The target was a TetR/AcrR family transcriptional regulator from Actinomycetes.

Target sequence: MTTSARYYRGESPEQRRAQRRAALLDAALDALTSGGWERVTVRGVCAKAKLNDRYFHENFRDRDELLLAVLDEVTAECTRVVVEALEGTSQDVRLRVRAVVEAGIAFLEEDPRRGRLLVESQATEVLRERRSATIRMLATIAADQTRELLGDQAPPAQDAELLGLTLVGGAFEVFTMWIRGDLPVTREHLASFLVALLLTNTDLAAALDRETQALGEVR

Starting nanobody, numbered sequentially along its chain: EVQLVESGGGLVQPGGSLRLSCAASGRRSILPGRAWYRQAPGKGRELVAGIIPFGRILYADSVKGRFTISRDNAKNTLYLQMNSLRPEDTAVYYCAAYPGGLSYYRFYNDAGIKYWGQGTLVTVSS

Every structure and outcome here reflects a computed view of the interface, not a laboratory measurement.

Bearing the mutation Pro99 to Arg, the first candidate was predicted to bind less strongly than the starting design, which remained the baseline. In the binder's CDR3 loop, Pro99 had rested against target Val83. The variant could not be placed reliably, perhaps because a long, charged side chain suited this small hydrophobic contact poorly.

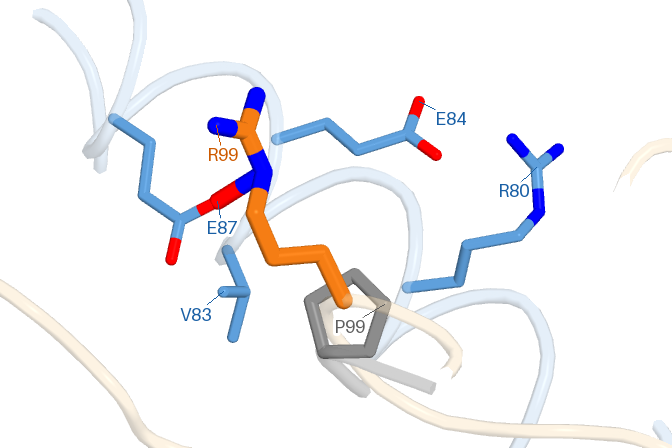
Pro99 to Arg, with the old side chain gray, the new one orange, and target Arg80, Val83, Glu84 and Glu87 blue. These views use one predicted model apiece and draw its polar contacts as dashes; the discussion ignores those that don't recur across predictions.

The Tyr108 to Asn variant lost predicted affinity. This CDR3 tyrosine had lain against Glu14 and Ala18 on a target helix. With asparagine, no dependable binding geometry emerged; a short amide presumably could not cover the same surface.

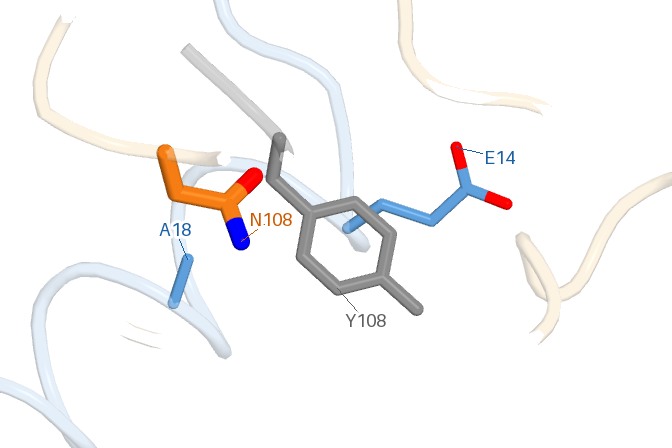
Tyr108 to Asn beside target Glu14 and Ala18.

For predicted binding, Phe54 to Pro together with Tyr104 to Phe was harmful. Phe54, in CDR2, had packed against target Asp72, Arg130, Ala133 and Thr134. Tyr104, in CDR3, had met target Ala18 and Arg21 and made a backbone hydrogen bond with Glu73. The new complex was uncertain, and the loss of a ring could not be separated from the loss of a hydroxyl.

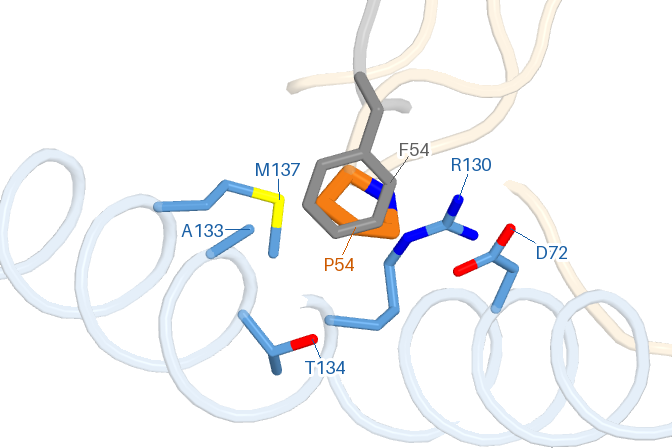
Phe54 to Pro among target Asp72, Arg130, Ala133, Thr134 and Met137.

The candidate combining Gly100 to Gln with Tyr104 to Asn was expected to bind less strongly. Gly100, in CDR3, had grazed target Ala76, Thr79 and Arg80. Glutamine may have crowded that helix, or asparagine may have forfeited the tyrosine's packing, but no trustworthy structure distinguished these explanations.

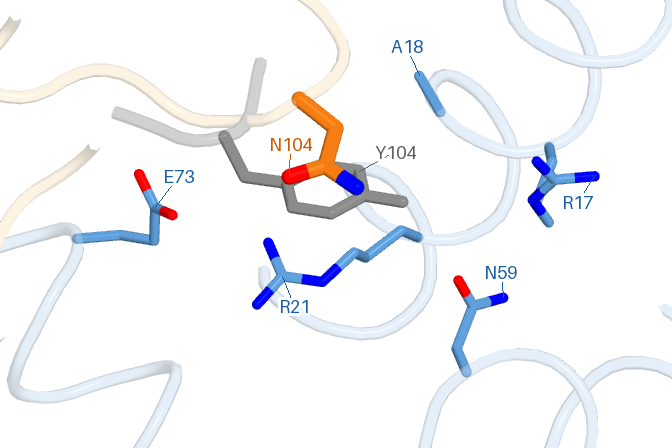
Tyr104 to Asn near target Ala18, Arg21 and Glu73.

Tyr108 to Phe and Asp110 to Gly, applied together, yielded a looser binder in the prediction. Asp110, also in CDR3, had made no lasting target contact, and the variant's placement was unresolved. Either the missing hydroxyl near target Glu14 and Ala18 or the added flexibility of glycine could have been responsible.

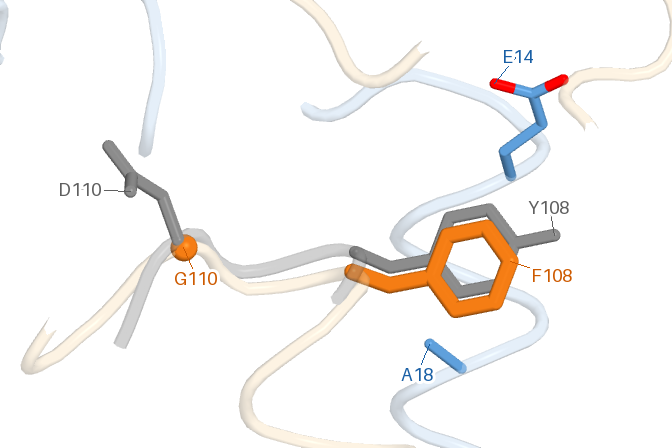
Tyr108 to Phe and Asp110 to Gly, with target Glu14 and Ala18.

Bearing Tyr104 to Trp alone, the binder was predicted to hold the target less strongly. No clear arrangement replaced the tyrosine's fit against target Ala18 and Arg21. Aromatic character therefore seemed insufficient, and the site may have preferred tyrosine's particular shape and polarity.

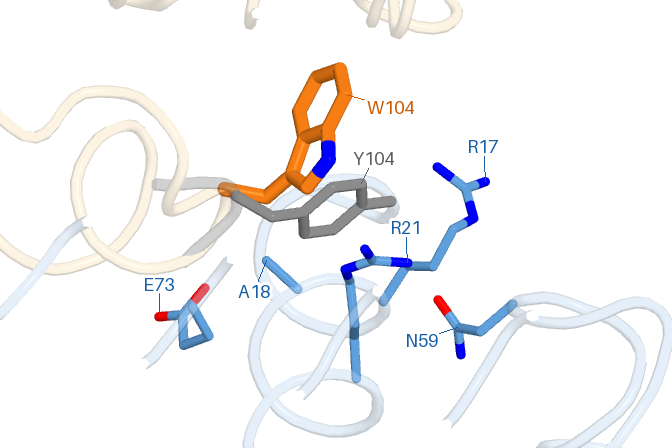
Tyr104 to Trp near target Arg17, Ala18, Arg21, Asn59 and Glu73.

The variant with Pro99 to Phe and Gly100 to Trp lost computed affinity. Two compact residues facing the target helix from Ala76 to Val83 had become large aromatics. Crowding or an altered loop shape was plausible, although the model was too uncertain to show either.

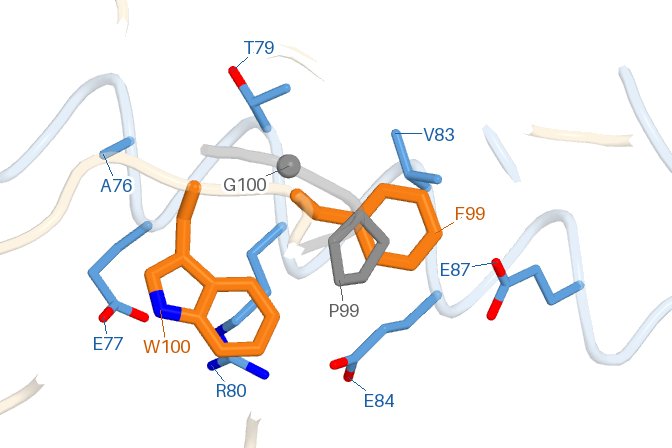
Pro99 to Phe and Gly100 to Trp, overlaid on the baseline pose beside target Ala76, Thr79, Arg80 and Val83.

For modelled binding, Pro32 to Met with Tyr108 to Lys was detrimental. Pro32, in CDR1, had leaned on target Ile141, while Tyr108 had covered target Glu14 and Ala18. Both rings gave way to flexible chains, and any attraction between lysine and Glu14 was not enough to give a well-defined complex.

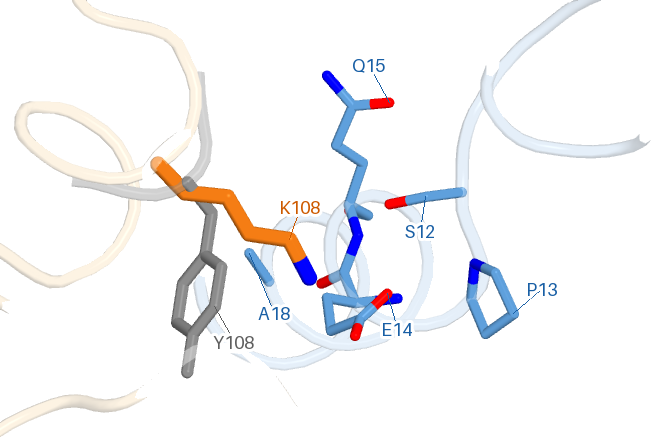
Tyr108 to Lys, overlaid on the baseline pose near target Glu14, Gln15 and Ala18.

The candidate pairing Ile30 to Lys with Arg106 to Asp was expected to bind more weakly. Ile30, in CDR1, had brushed target Ile141 and Gln145. Arg106, in CDR3, had formed a salt bridge with target Glu77 while lying against the like-charged Arg80. Aspartate would have turned that bridge into a repulsion, but the new contacts were indeterminate and the lysine may also have contributed.

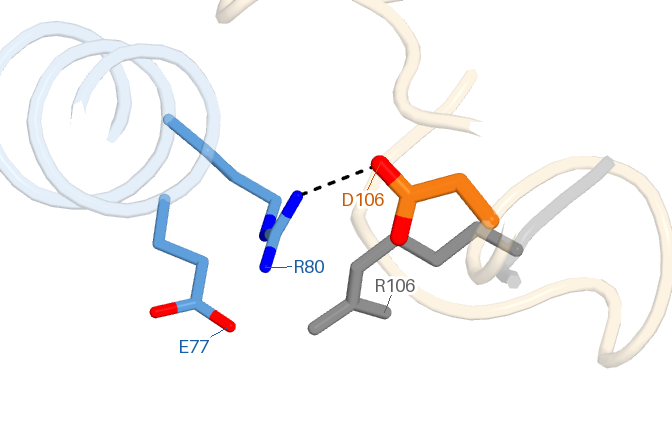
Arg106 to Asp beside target Glu77 and Arg80.

Arg28 to Leu yielded a binder predicted to be about equivalent to the baseline, so the starting design was retained. The CDR1 arginine had packed against target Glu148, whereas leucine found no consistent partner, and binder Arg27 came near the like-charged target Arg96. The original contact appeared dispensable.

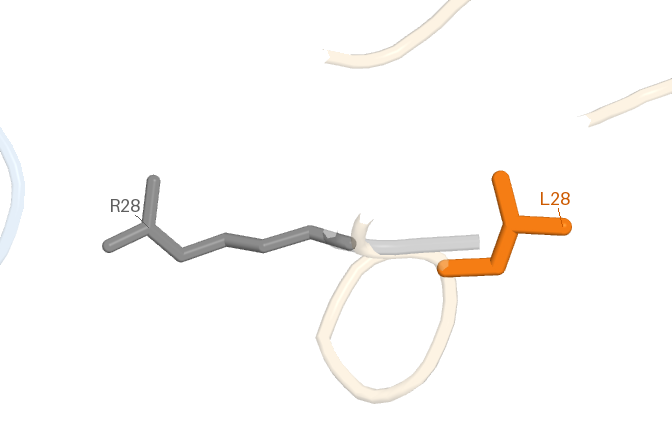
Arg28 to Leu, with the earlier binder overlaid on the variant's pose.

Bearing Gly26 to Tyr and Ser29 to Leu, the binder was predicted to bind more strongly and became the baseline. Within CDR1, a glancing contact with target Glu148 passed from position 26 to Leu29, and Tyr26 had no stable partner. This small exchange did not explain the gain, and neither mutation could be credited alone.

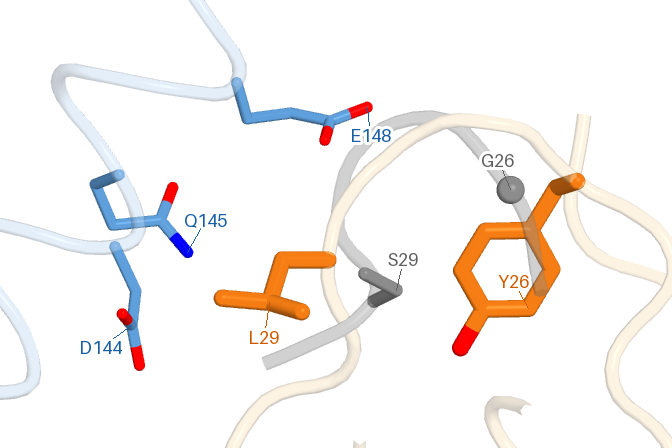
Gly26 to Tyr and Ser29 to Leu, with target Asp144, Gln145 and Glu148.

On this baseline, the Pro99 to Arg variant lost much of its predicted affinity. Proline had only skimmed target Val83 and Glu87, yet arginine again left the binder without a reliable placement, despite the nearby glutamate. Proline's value may have lain in its compactness and its restraint of the loop.

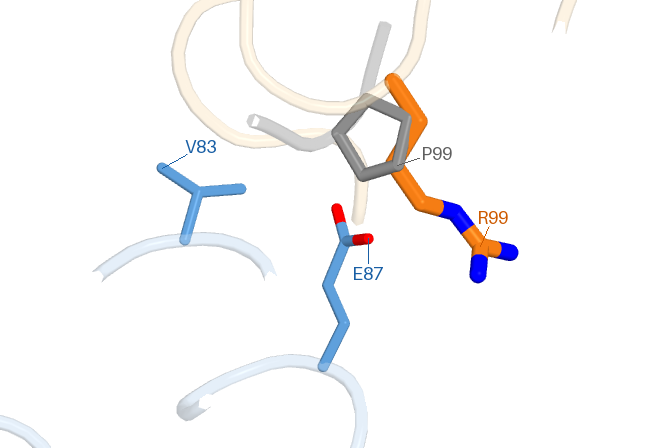
Pro99 to Arg beside target Val83 and Glu87.

For predicted binding, Tyr108 to Pro was severely harmful. The tyrosine had still covered target Glu14 and Ala18, and without it the complex was poorly defined. Proline offered less packing surface and may also have distorted the CDR3 backbone.

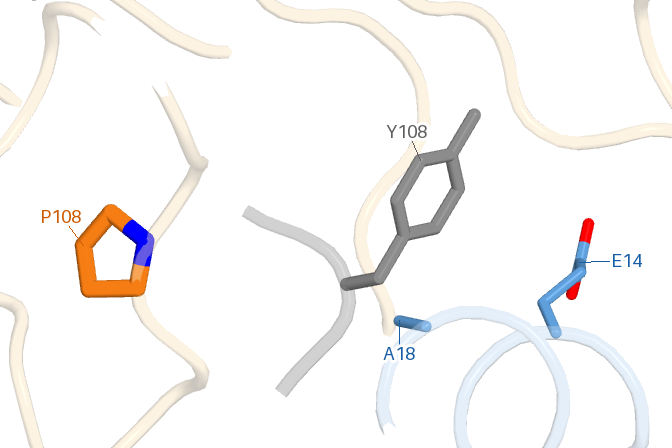
Tyr108 to Pro, overlaid on the baseline pose with target Glu14 and Ala18.

The candidate with Leu29 to Asn and Phe54 to Gln was expected to bind far less strongly. Leu29 had scarcely reached target Glu148, whereas Phe54 had nestled among target Asp72, Arg130, Ala133 and Thr134. Loss of the ring seemed the likelier cause, but the mutations were not separated and no convincing structure emerged.

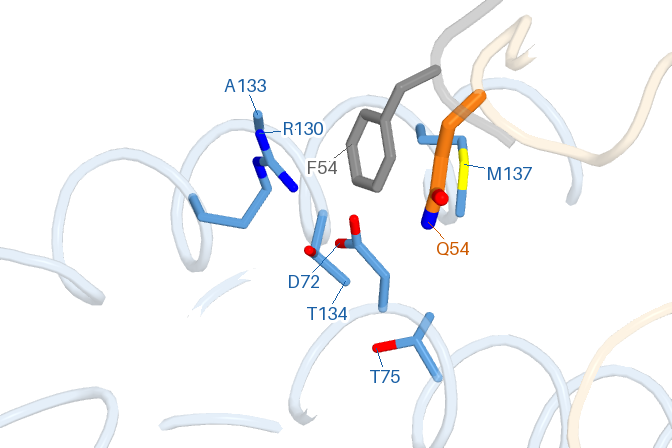
Phe54 to Gln, overlaid on the baseline pose among target Asp72, Arg130, Ala133 and Thr134.

Tyr108 to His yielded a much looser binder in the prediction. Even this aromatic replacement gave no settled fit against target Glu14 and Ala18. Along with the other variants at this position, it suggested that the site preferred the whole tyrosine side chain.

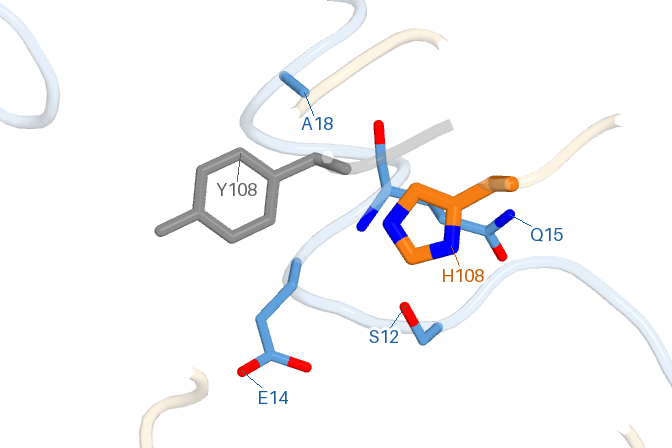
Tyr108 to His, overlaid on the baseline pose near target Glu14, Gln15 and Ala18.

Bearing Pro53 to Trp, the binder was predicted to bind far more strongly, and the mutation was carried forward. The CDR2 proline had packed only against target Met137. Tryptophan kept that contact and reached target Leu138 and Ile141, as well as Asp72, Thr75, Ala76 and Thr79. Its broad indole ring probably filled space between the two helices that proline had left open. The binder also shifted: its Gly101 gained a backbone hydrogen bond to target Thr79, its Tyr105 met target Gln19, and its Arg28 left both target Glu148 and the like-charged Arg96.

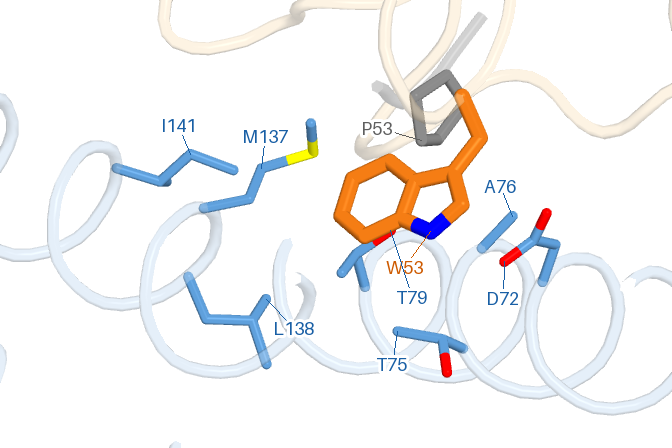
Pro53 to Trp among target Asp72, Thr75, Ala76, Thr79, Met137, Leu138 and Ile141.

The Tyr26 to Gly variant gained predicted affinity over the Trp53 baseline and replaced it. Neither residue at position 26 engaged the target steadily. Elsewhere, binder Leu31 settled against target Ile141, and the bond from binder Gly101 to target Thr79 disappeared. Restoring glycine may have let CDR1 relax, although the contacts offered no direct explanation.

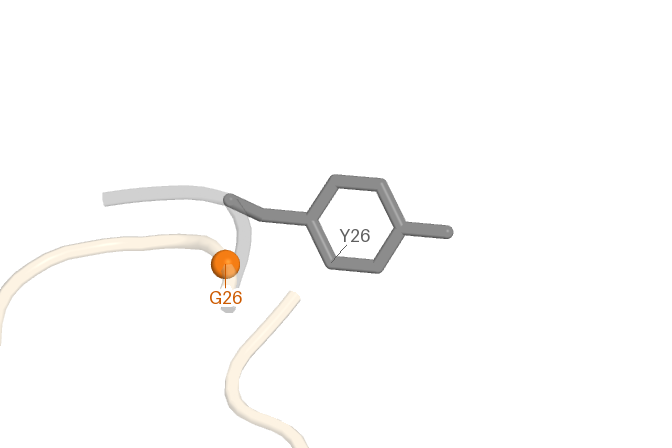
Tyr26 to Gly, with no target residue close enough to be drawn.

This last candidate was the best overall. It differed from the start only by Ser29 to Leu and Pro53 to Trp, and was predicted to bind far better, with a confidently modelled interface.

Final sequence: EVQLVESGGGLVQPGGSLRLSCAASGRRLILPGRAWYRQAPGKGRELVAGIIWFGRILYADSVKGRFTISRDNAKNTLYLQMNSLRPEDTAVYYCAAYPGGLSYYRFYNDAGIKYWGQGTLVTVSS

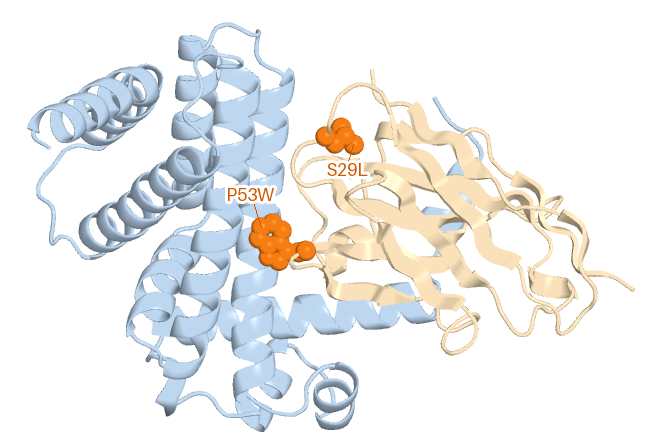
The final complex, with the target pale blue, the binder pale orange, and the changed side chains Leu29 and Trp53 as orange spheres.

Against this helical target, the predictions favored large aromatic side chains in CDR2: Trp53 spanning target Ala76, Thr79 and Met137, and Phe54 against target Arg130, Ala133 and Thr134. In CDR3 they favored tyrosine at both 104 and 108, around target Ala18, and a compact proline at 99. Gly100 and the salt bridge from Arg106 to target Glu77 also seemed worth keeping, although, like Phe54, they were tested only in paired mutations. CDR1 supplied hydrophobic packing through Ile30 and Leu31, and did better with glycine than tyrosine at 26 once Trp53 was present. The predictions disfavored added bulk at binder positions 99 and 100 and every tested replacement of Tyr104 or Tyr108, even by another aromatic ring.